# Side-chain changes in a nanobody against a Nocardia DUF4254 protein

The target is a DUF4254 domain-containing protein from Nocardia.

Target sequence: MLVQRARPRKPSESSALPSPSALLCALGGQHVQGPVSRWARELTELHRQRREQARDLAELERRRAELVDRIDTWATLQLPSAAPGVRLHDVSLGVMIDRMAAVAEEAFHLLMNDDPGGERMHAAWTRLAELEISYTDLVRAVGDGRRRLPPKRVGPLPAPGTE

Starting nanobody, numbered sequentially along the chain: QVQLVESGGALVQPGGSLRLSCAASGFTSGITVMRWYRQAPGKEREWVAGIVGKGGSTSYEDSVEGRFTISRDDARNTVYLQMNSLKPEDTAVYYCAAIVIRSARDLSEYWGQGTQVTVSS

Co-folded model of the target and the binder:
């Protein structure tokens, strides 16, 4: 078989978790290489559309769930399997990135056009920072084989908390 | 070192147009939120418009929406504020501001020196 003839994607871009900085850039709307980063950017755009649209909420939720499921499928297929006794993270990768996307969309929106000294802006950026730290720790733990990810989300996606 | 330099402020007649520029240097990585502010004599500084990243979302204060347009030229690392249908109440010093975001815990704010816009008969 002539698999060697096709140019595969670079392993670091298609088969690895994005770095925390690459993920933050994607969540801020930048085009970053790799499928997880692309889906993260798309999730941020869906959260923006939810904020700005009074209609089509059911369609936006369906597309959000689809993106979360794609991220979880990618994680199952592309990340190394860890031993069964390794600690399972409490949420799937797709749920975690969706949570980060919702918080990032609000944080950038408030930073762009909120009044100075706004408590909502400070709270949103603090919450984003906490999630970024958690993601950083997760990437390291997965890379070290000290943590594994649930293969799919459990239950309905949480509401983003704003309308 | 991040530096912001505004230019393009001038005296114009009501109904006229003006384009302000904010040339940015020292931006190497991360996400940049660029904002325009203005401050009229004796008044508090007010936010006018913002733009996130390259080709990103834009937002405007209500009194300028539809008249002002913020845009970014990525090749020149310059942000513009196109001001149309100018009114005397638009008279102010206009400031460019940038928030450079390297991580959710590493945000730095930078300001230009301002450029004067005067709308008068």
């Amino acid at each position: 078989m002539l698999v060697q003839r096709a140019r595969p994607r670079k392993p670091s871009e298609s088969s690895a978790l994005p770095s925390p900085s690459a993920l933050l850039c994607a969540l801020g709307g930048q085009h970053v290489q790799g499928p997880v980063s692309r889906w993260a950017r798309e999730l941020t755009e869906l959260h923006r559309q939810r904020r700005e649209q009074a209609r089509d909420l059911a369609e936006l939720e369906r597309r959000r769930a689809e993106l979360v499921d794609r991220i979880d499928t990618w994680a199952t297929l592309q990340l190394p399997s860890a031993a069964p006794g390794v600690r399972l993270h409490d949420v799937s990768l797709g749920v975690m990135i969706d949570r980060m996307a919702a918080v990032a969309e609000e944080a950038f929106h408030l930073l762009m056009n909120d009044d100075p000294g706004g408590e909502r802006m400070h709270a949103a950026w603090t919450r984003l920072a906490e999630l970024e730290i958690s993601y950083t720790d997760l990437v390291r733990a997965v890379g070290d084989g000290r943590r594994r990810l649930p293969p799919k989300r459990v239950g309905p996606l949480p509401a983003p908390g704003t309308e | 070192q991040v530096q912001l330099v505004e230019s393009g402020g001038a005296l114009v007649q009501p109904g006229g147009s003006l384009r302000l520029s904010c040339a940015a240097s020292g931006f190497t990585s991360g996400i940049t939120v660029m904002r325009w502010y203005r401050q009229a004599p004796g008044k508090e500084r007010e936010w006018v418009a913002g733009i996130v990243g390259k080709g990103g979302s834009t937002s405007y204060e209500d009194s300028v929406e539809g008249r002002f347009t913020i845009s970014r030229d990525d090749a020149r690392n310059t942000v513009y504020l196109q001001m149309n249908s100018l009114k005397p109440e638009d008279t102010a010093v206009y400031y460019c501001a940038a928030i450079v975001i390297r991580s959710a815990r590493d945000l730095s704010e930078y300001w230009g020196q301002g450029t004067q816009v005067t709308v008068s008969s």

All structures and binding outcomes described here are computed, and none is measured.

## CDR1 and CDR2 beside target Met112

The first mutant carries p.Arg35Tyr in CDR1 and ranks lower than the starting design. Binder Arg35 hydrogen-bonds to the backbone of target Leu111 and rests against target Met112. Tyrosine keeps the hydrogen bond but lies against target Leu111 and Pro116 instead. Elsewhere, binder Ile31 loses target Leu24 and Cys25, and binder Val33 loses Met112. The rigid ring may therefore fit only at the expense of packing along the rest of the loop.

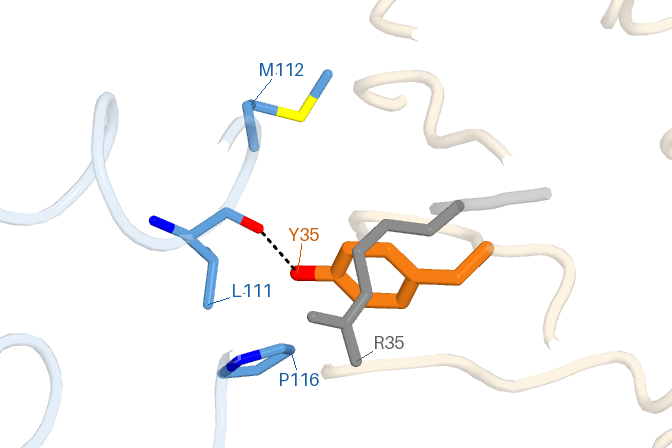
The p.Arg35Tyr change, with the old side chain in gray, the new one in orange, and target Leu111, Met112 and Pro116 in blue. Only one of the repeated predictions is pictured each time, with dashes for its possible hydrogen bonds; the text counts only contacts that most of the models share.

With p.Ile51Leu in CDR2, the ranking is essentially unchanged. Isoleucine and leucine both merely graze target Met112, so exchanging these hydrophobic isomers alters little at the interface. The backbone of binder Lys54 gains a hydrogen bond to target Gln30 without evident benefit, and the starting design remains the best so far.

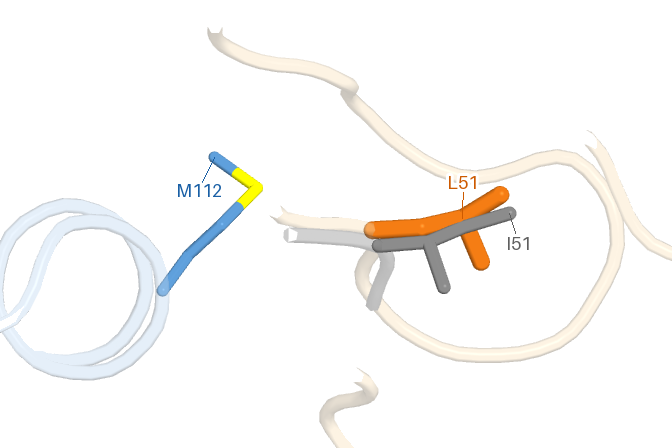
The p.Ile51Leu change beside target Met112.

The change p.Arg35Lys is computed to be favorable, and this mutant becomes the best design so far. Lysine preserves both the hydrogen bond to the backbone of target Leu111 and the packing against Met112, and it adds a salt bridge to target Asp114. Its shorter, flexible chain and compact charged tip plausibly suit a site where a backbone carbonyl lies near an acidic loop residue.

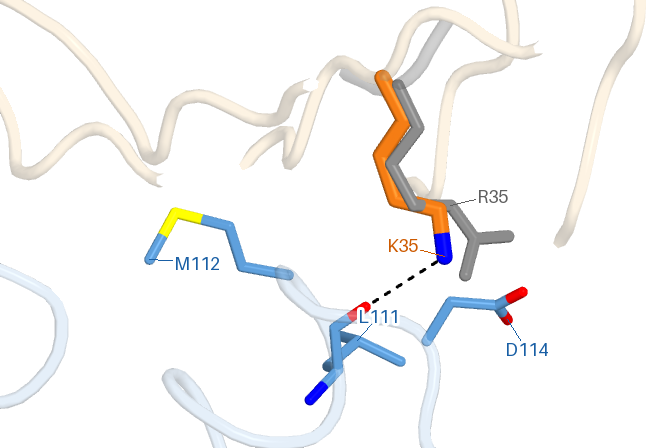
The p.Arg35Lys change with target Leu111, Met112 and Asp114.

## CDR3 and the helix bearing target Glu132

In CDR3, p.Ala104Lys is strongly disfavored by the calculation relative to the Lys35 design. Binder Ala104 nestles among target Trp125, Leu128, Ala129 and Glu132, and its backbone hydrogen-bonds to Glu132. With lysine, the nanobody cannot be placed reliably on the target, so there are no new contacts to interpret. A long, charged chain probably does not fit the largely nonpolar space around the methyl group, even with a glutamate nearby.

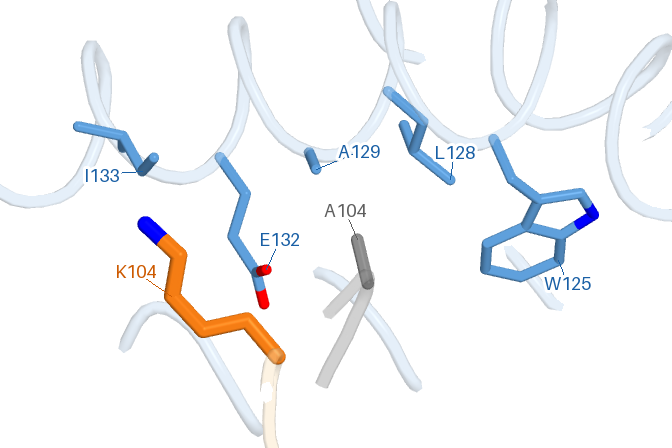
The p.Ala104Lys mutant laid onto the earlier design's pose, with target Trp125, Leu128, Ala129 and Glu132.

At the adjacent position, p.Ser103Ile makes the modelled interface deteriorate sharply. Binder Ser103 only brushes target Leu24 and Glu132, whereas isoleucine presses against Glu132. A branched hydrocarbon is a poor partner for a carboxylate and may also restrict the loop's shape, although this contact alone hardly accounts for so large a penalty.

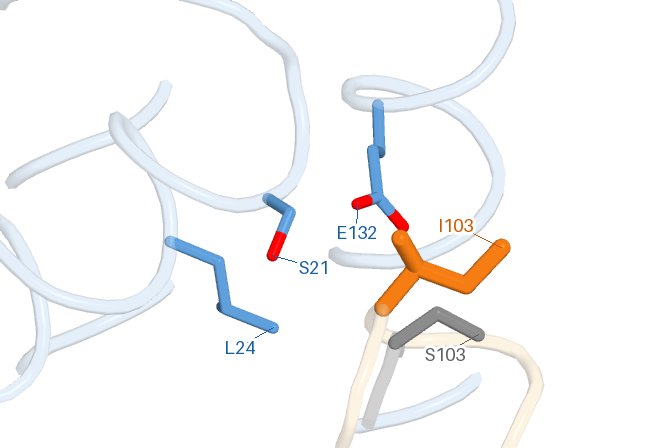
The p.Ser103Ile change with target Ser21, Leu24 and Glu132.

The double mutant p.Ile101Trp + p.Arg105Leu ranks far lower than the best design so far. Beforehand, binder Ile101 lies against target Leu111 and Trp125, and binder Arg105 against target Ala129 and Ile133. The mutant yields no trustworthy arrangement of the complex. Tryptophan may crowd its site, or leucine may lack the reach and polar tip of arginine, but the two effects cannot be separated.

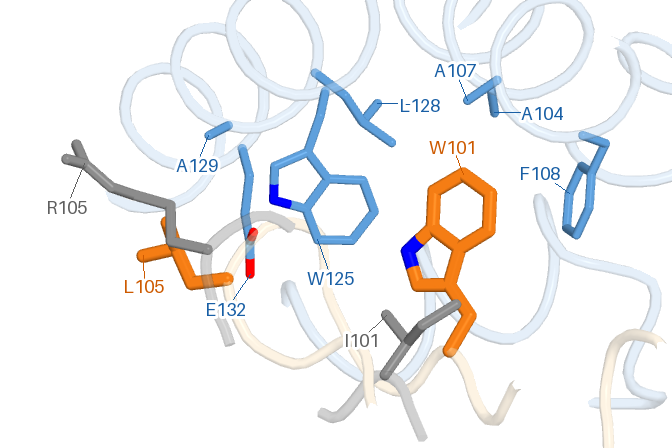
The p.Ile101Trp + p.Arg105Leu changes, with target residues including Phe108, Trp125, Leu128, Ala129 and Glu132.

## CDR2 and CDR1 around target Phe108 and Met112

Introducing p.Gly50Trp into CDR2 is computed to be highly unfavorable. Binder Gly50 makes only marginal contact with target Met112, and once tryptophan replaces it, no dependable binding mode emerges. Whatever room lies beside the glycine is probably too small for an indole ring.

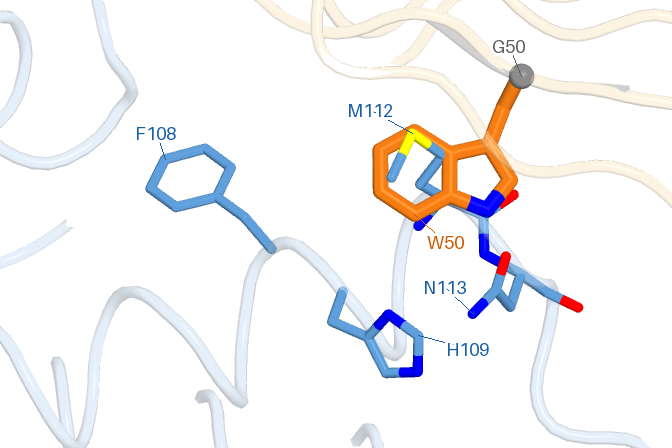
The p.Gly50Trp mutant laid onto the earlier design's pose, with target Phe108, His109, Met112 and Asn113.

The CDR1 mutant p.Met34Gln outperforms the best design so far in silico, and Gln34 is carried forward alongside Lys35. Neither methionine nor glutamine touches the target consistently, so the contacts do not explain the gain. An indirect effect on how the loop presents its neighboring residues is possible.

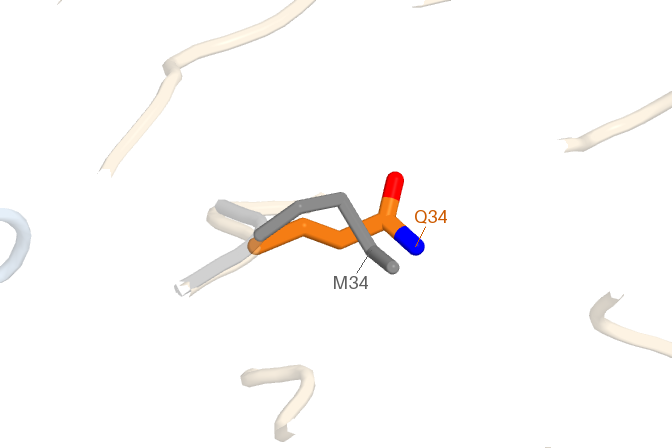
The p.Met34Gln change, with no target residue close enough to be drawn.

On this new background, p.Ile31Trp ranks lower. Binder Ile31 sits against a hydrophobic cluster formed by target Leu24, Cys25 and Phe108. Tryptophan retains Cys25 and Phe108 and extends to target Gly28 and Gln30, but gives up Leu24. Binder Val33 and Val52 also lose their contact with Phe108, which suggests that the larger ring reaches outward at the cost of close packing around this aromatic residue.

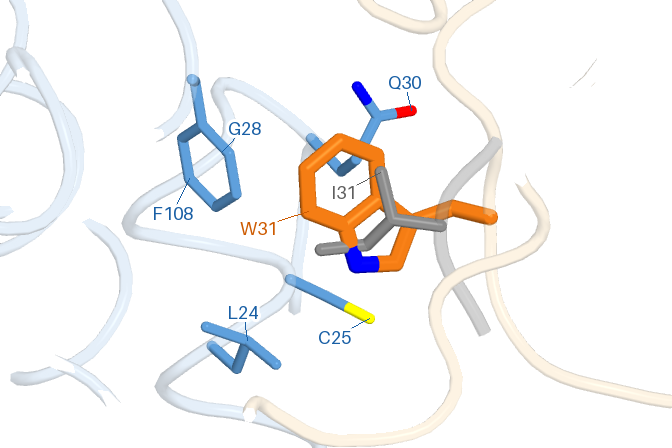
The p.Ile31Trp change with target Leu24, Cys25, Gly28, Gln30 and Phe108.

## The surface around target Leu111 and Trp125

The calculation disfavors p.Leu107Phe in CDR3. Binder Leu107 spans target Leu111 and Trp125, while phenylalanine loses the former and only skims the latter. Both side chains are hydrophobic, so the difference is probably one of shape, with a flat ring unable to settle where the branched leucine does.

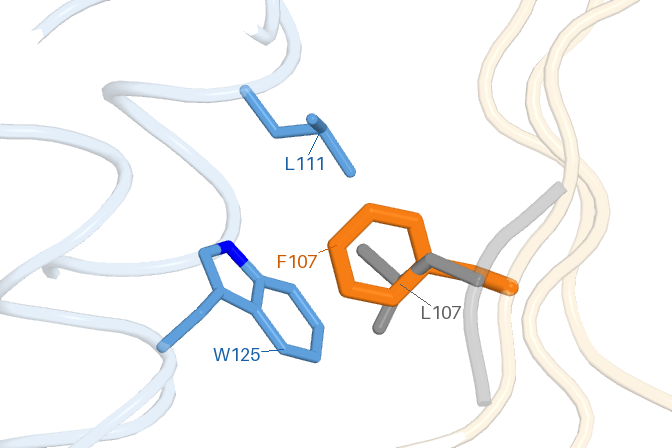
The p.Leu107Phe change with target Leu111 and Trp125.

A mutant bearing p.Ala104Tyr underperforms in silico. Tyrosine keeps contact with target Leu128, Ala129 and Glu132 and reaches target Pro20 and Leu24, touching them and hydrogen-bonding to their backbone. Binder Arg105 also gains a hydrogen bond to the backbone of Ala129. However, alanine's packing against target Trp125 and its backbone hydrogen bond to Glu132 both disappear. Taken with the lysine result, this suggests that the snug seating of a small residue matters more here than added contacts.

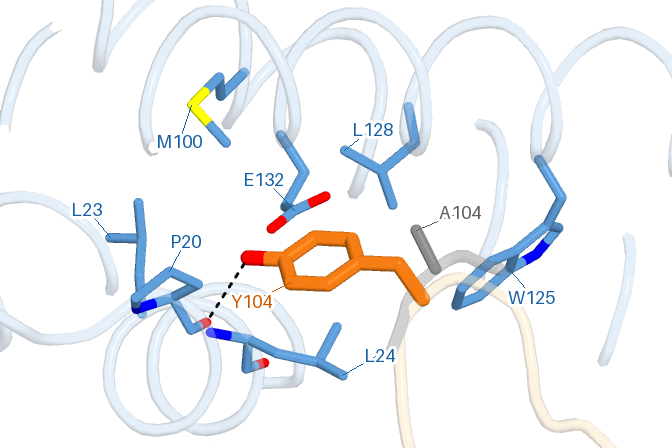
The p.Ala104Tyr change, with target residues including Pro20, Leu24, Trp125, Leu128 and Glu132.

With p.Val33Ser in CDR1, the modelled interface deteriorates severely. Binder Val33 contacts target Phe108, Leu111 and Met112, whereas the serine mutant has no reliably predicted position on the target. A small hydroxyl-bearing side chain presumably covers this nonpolar patch poorly, and it may also give less support to the surrounding binder residues.

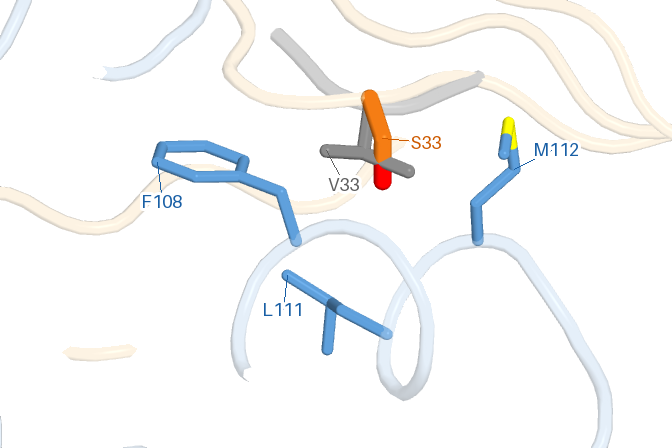
The p.Val33Ser mutant laid onto the earlier design's pose, with target Phe108, Leu111 and Met112.

## From target Met112 and Asn113 to Glu132

The CDR2 pair p.Gly50Thr + p.Val52Ile is favored by the calculation and gives the new best design so far. Where glycine scarcely reaches target Met112, binder Thr50 packs against it and hydrogen-bonds to its backbone. Binder Ile52 keeps valine's contacts with target Phe108 and Met112. The gain comes even though binder Val33 loses touch with target Phe108, Leu111 and Met112. Threonine may fill a space too small for tryptophan, but neither change is tested alone, so the credit belongs to the pair.

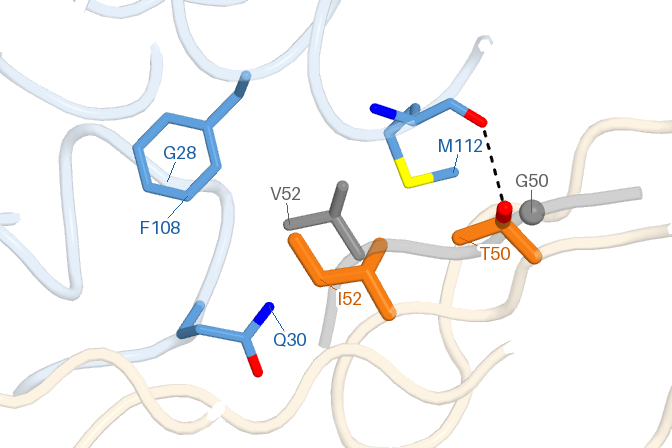
The p.Gly50Thr + p.Val52Ile changes with target Gly28, Gln30, Phe108 and Met112.

Against that design, p.Lys35Arg + p.Ser59Ala ranks far lower. By this stage binder Lys35 shows only its hydrogen bond to the backbone of target Leu111, without the earlier salt bridge. Arginine keeps that bond and adds contact with target Pro116. Binder Ser59 lies against target Met112 and hydrogen-bonds to Asn113, whereas alanine, lacking the hydroxyl, hardly meets either. Binder Trp47 also loses target Asn113, and binder Ile99 loses Leu111. The earlier advantage of lysine over arginine suggests that both changes may contribute, in unknown proportions.

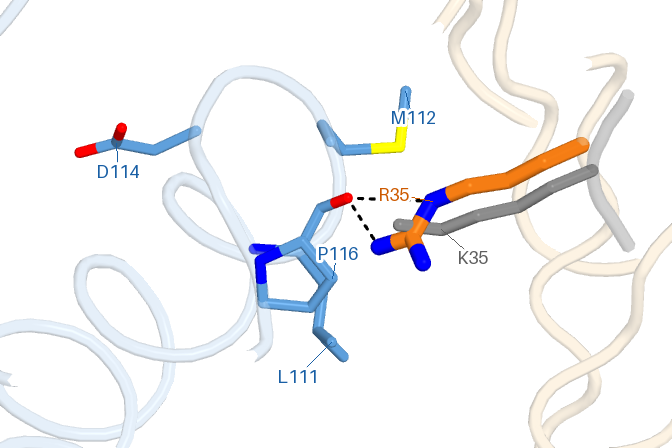
The p.Lys35Arg change with target Leu111, Met112, Asp114 and Pro116.

The CDR3 change p.Leu107Arg is computed to be strongly unfavorable. Binder Leu107, which now packs only against target Trp125, gives way to an arginine that forms a salt bridge with target Glu132. The nanobody shifts on the target, and packing is lost between binder Ala104 and Glu132 and between binder Arg105 and target Ile133. The new charge pair apparently cannot compensate for unseating the loop. As with phenylalanine, the poorer outcome accompanies a loss of close contact with Trp125.

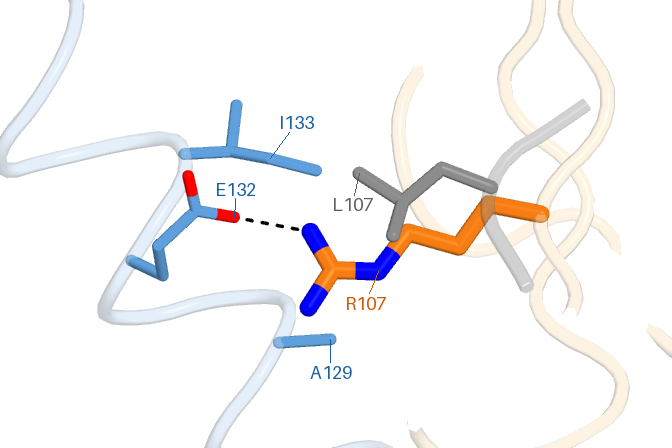
The p.Leu107Arg change, with the old binder laid onto the new pose beside target Ala129, Glu132 and Ile133.

## The interface as a whole

The best design overall carries p.Met34Gln + p.Arg35Lys + p.Gly50Thr + p.Val52Ile. It ranks far higher than the starting nanobody, and its interface is predicted with confidence.

Final sequence: QVQLVESGGALVQPGGSLRLSCAASGFTSGITVQKWYRQAPGKEREWVATIIGKGGSTSYEDSVEGRFTISRDDARNTVYLQMNSLKPEDTAVYYCAAIVIRSARDLSEYWGQGTQVTVSS

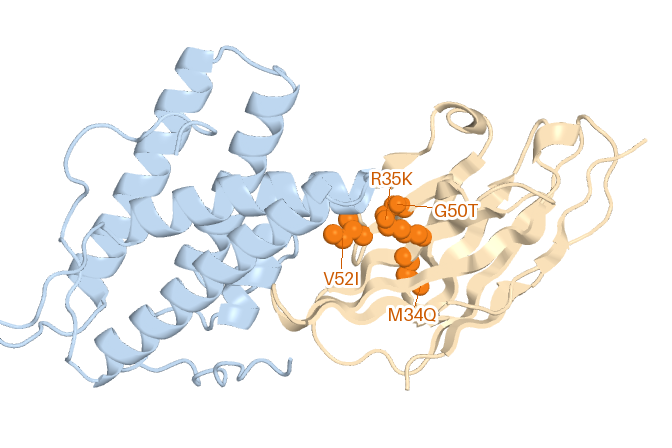
The whole final complex, with the target in pale blue, the binder in pale orange, and the side chains that differ from the start as orange spheres.

The predictions favor a binder that covers the target's hydrophobic helical surface with aliphatic side chains of moderate size. Binder Ile31 meets target Leu24, Cys25 and Phe108, binder Ile52 meets Phe108 and Met112, and binder Ile99 meets Leu111. Binder Ile101 and Leu107 share target Trp125. Position 104 is best served, among the residues tried, by a small alanine whose backbone bonds to target Glu132, with binder Arg105 lying along target Ala129 and Ile133.

Where the target's helix gives way to a loop, the predictions favor well-placed hydrogen-bonding groups: binder Lys35 to the backbone of target Leu111, binder Thr50 to the backbone of Met112, and binder Ser59 to Asn113. Framework Trp47 packs alongside, against target Asn113 and Asp114. Within the binder, glutamine is preferred to methionine at position 34 and valine to serine at 33, although neither makes steady target contact in the final model.

The calculations argue against aromatic replacements at binder positions 31, 35, 50, 104 and 107, long cationic side chains at 104 and 107, and isoleucine at 103. They also disfavor Trp101 with Leu105, and Arg35 with Ala59, each judged as a pair. On this target, a new hydrogen bond or salt bridge is not expected to help when it comes from an oversized side chain that displaces the existing hydrophobic fit.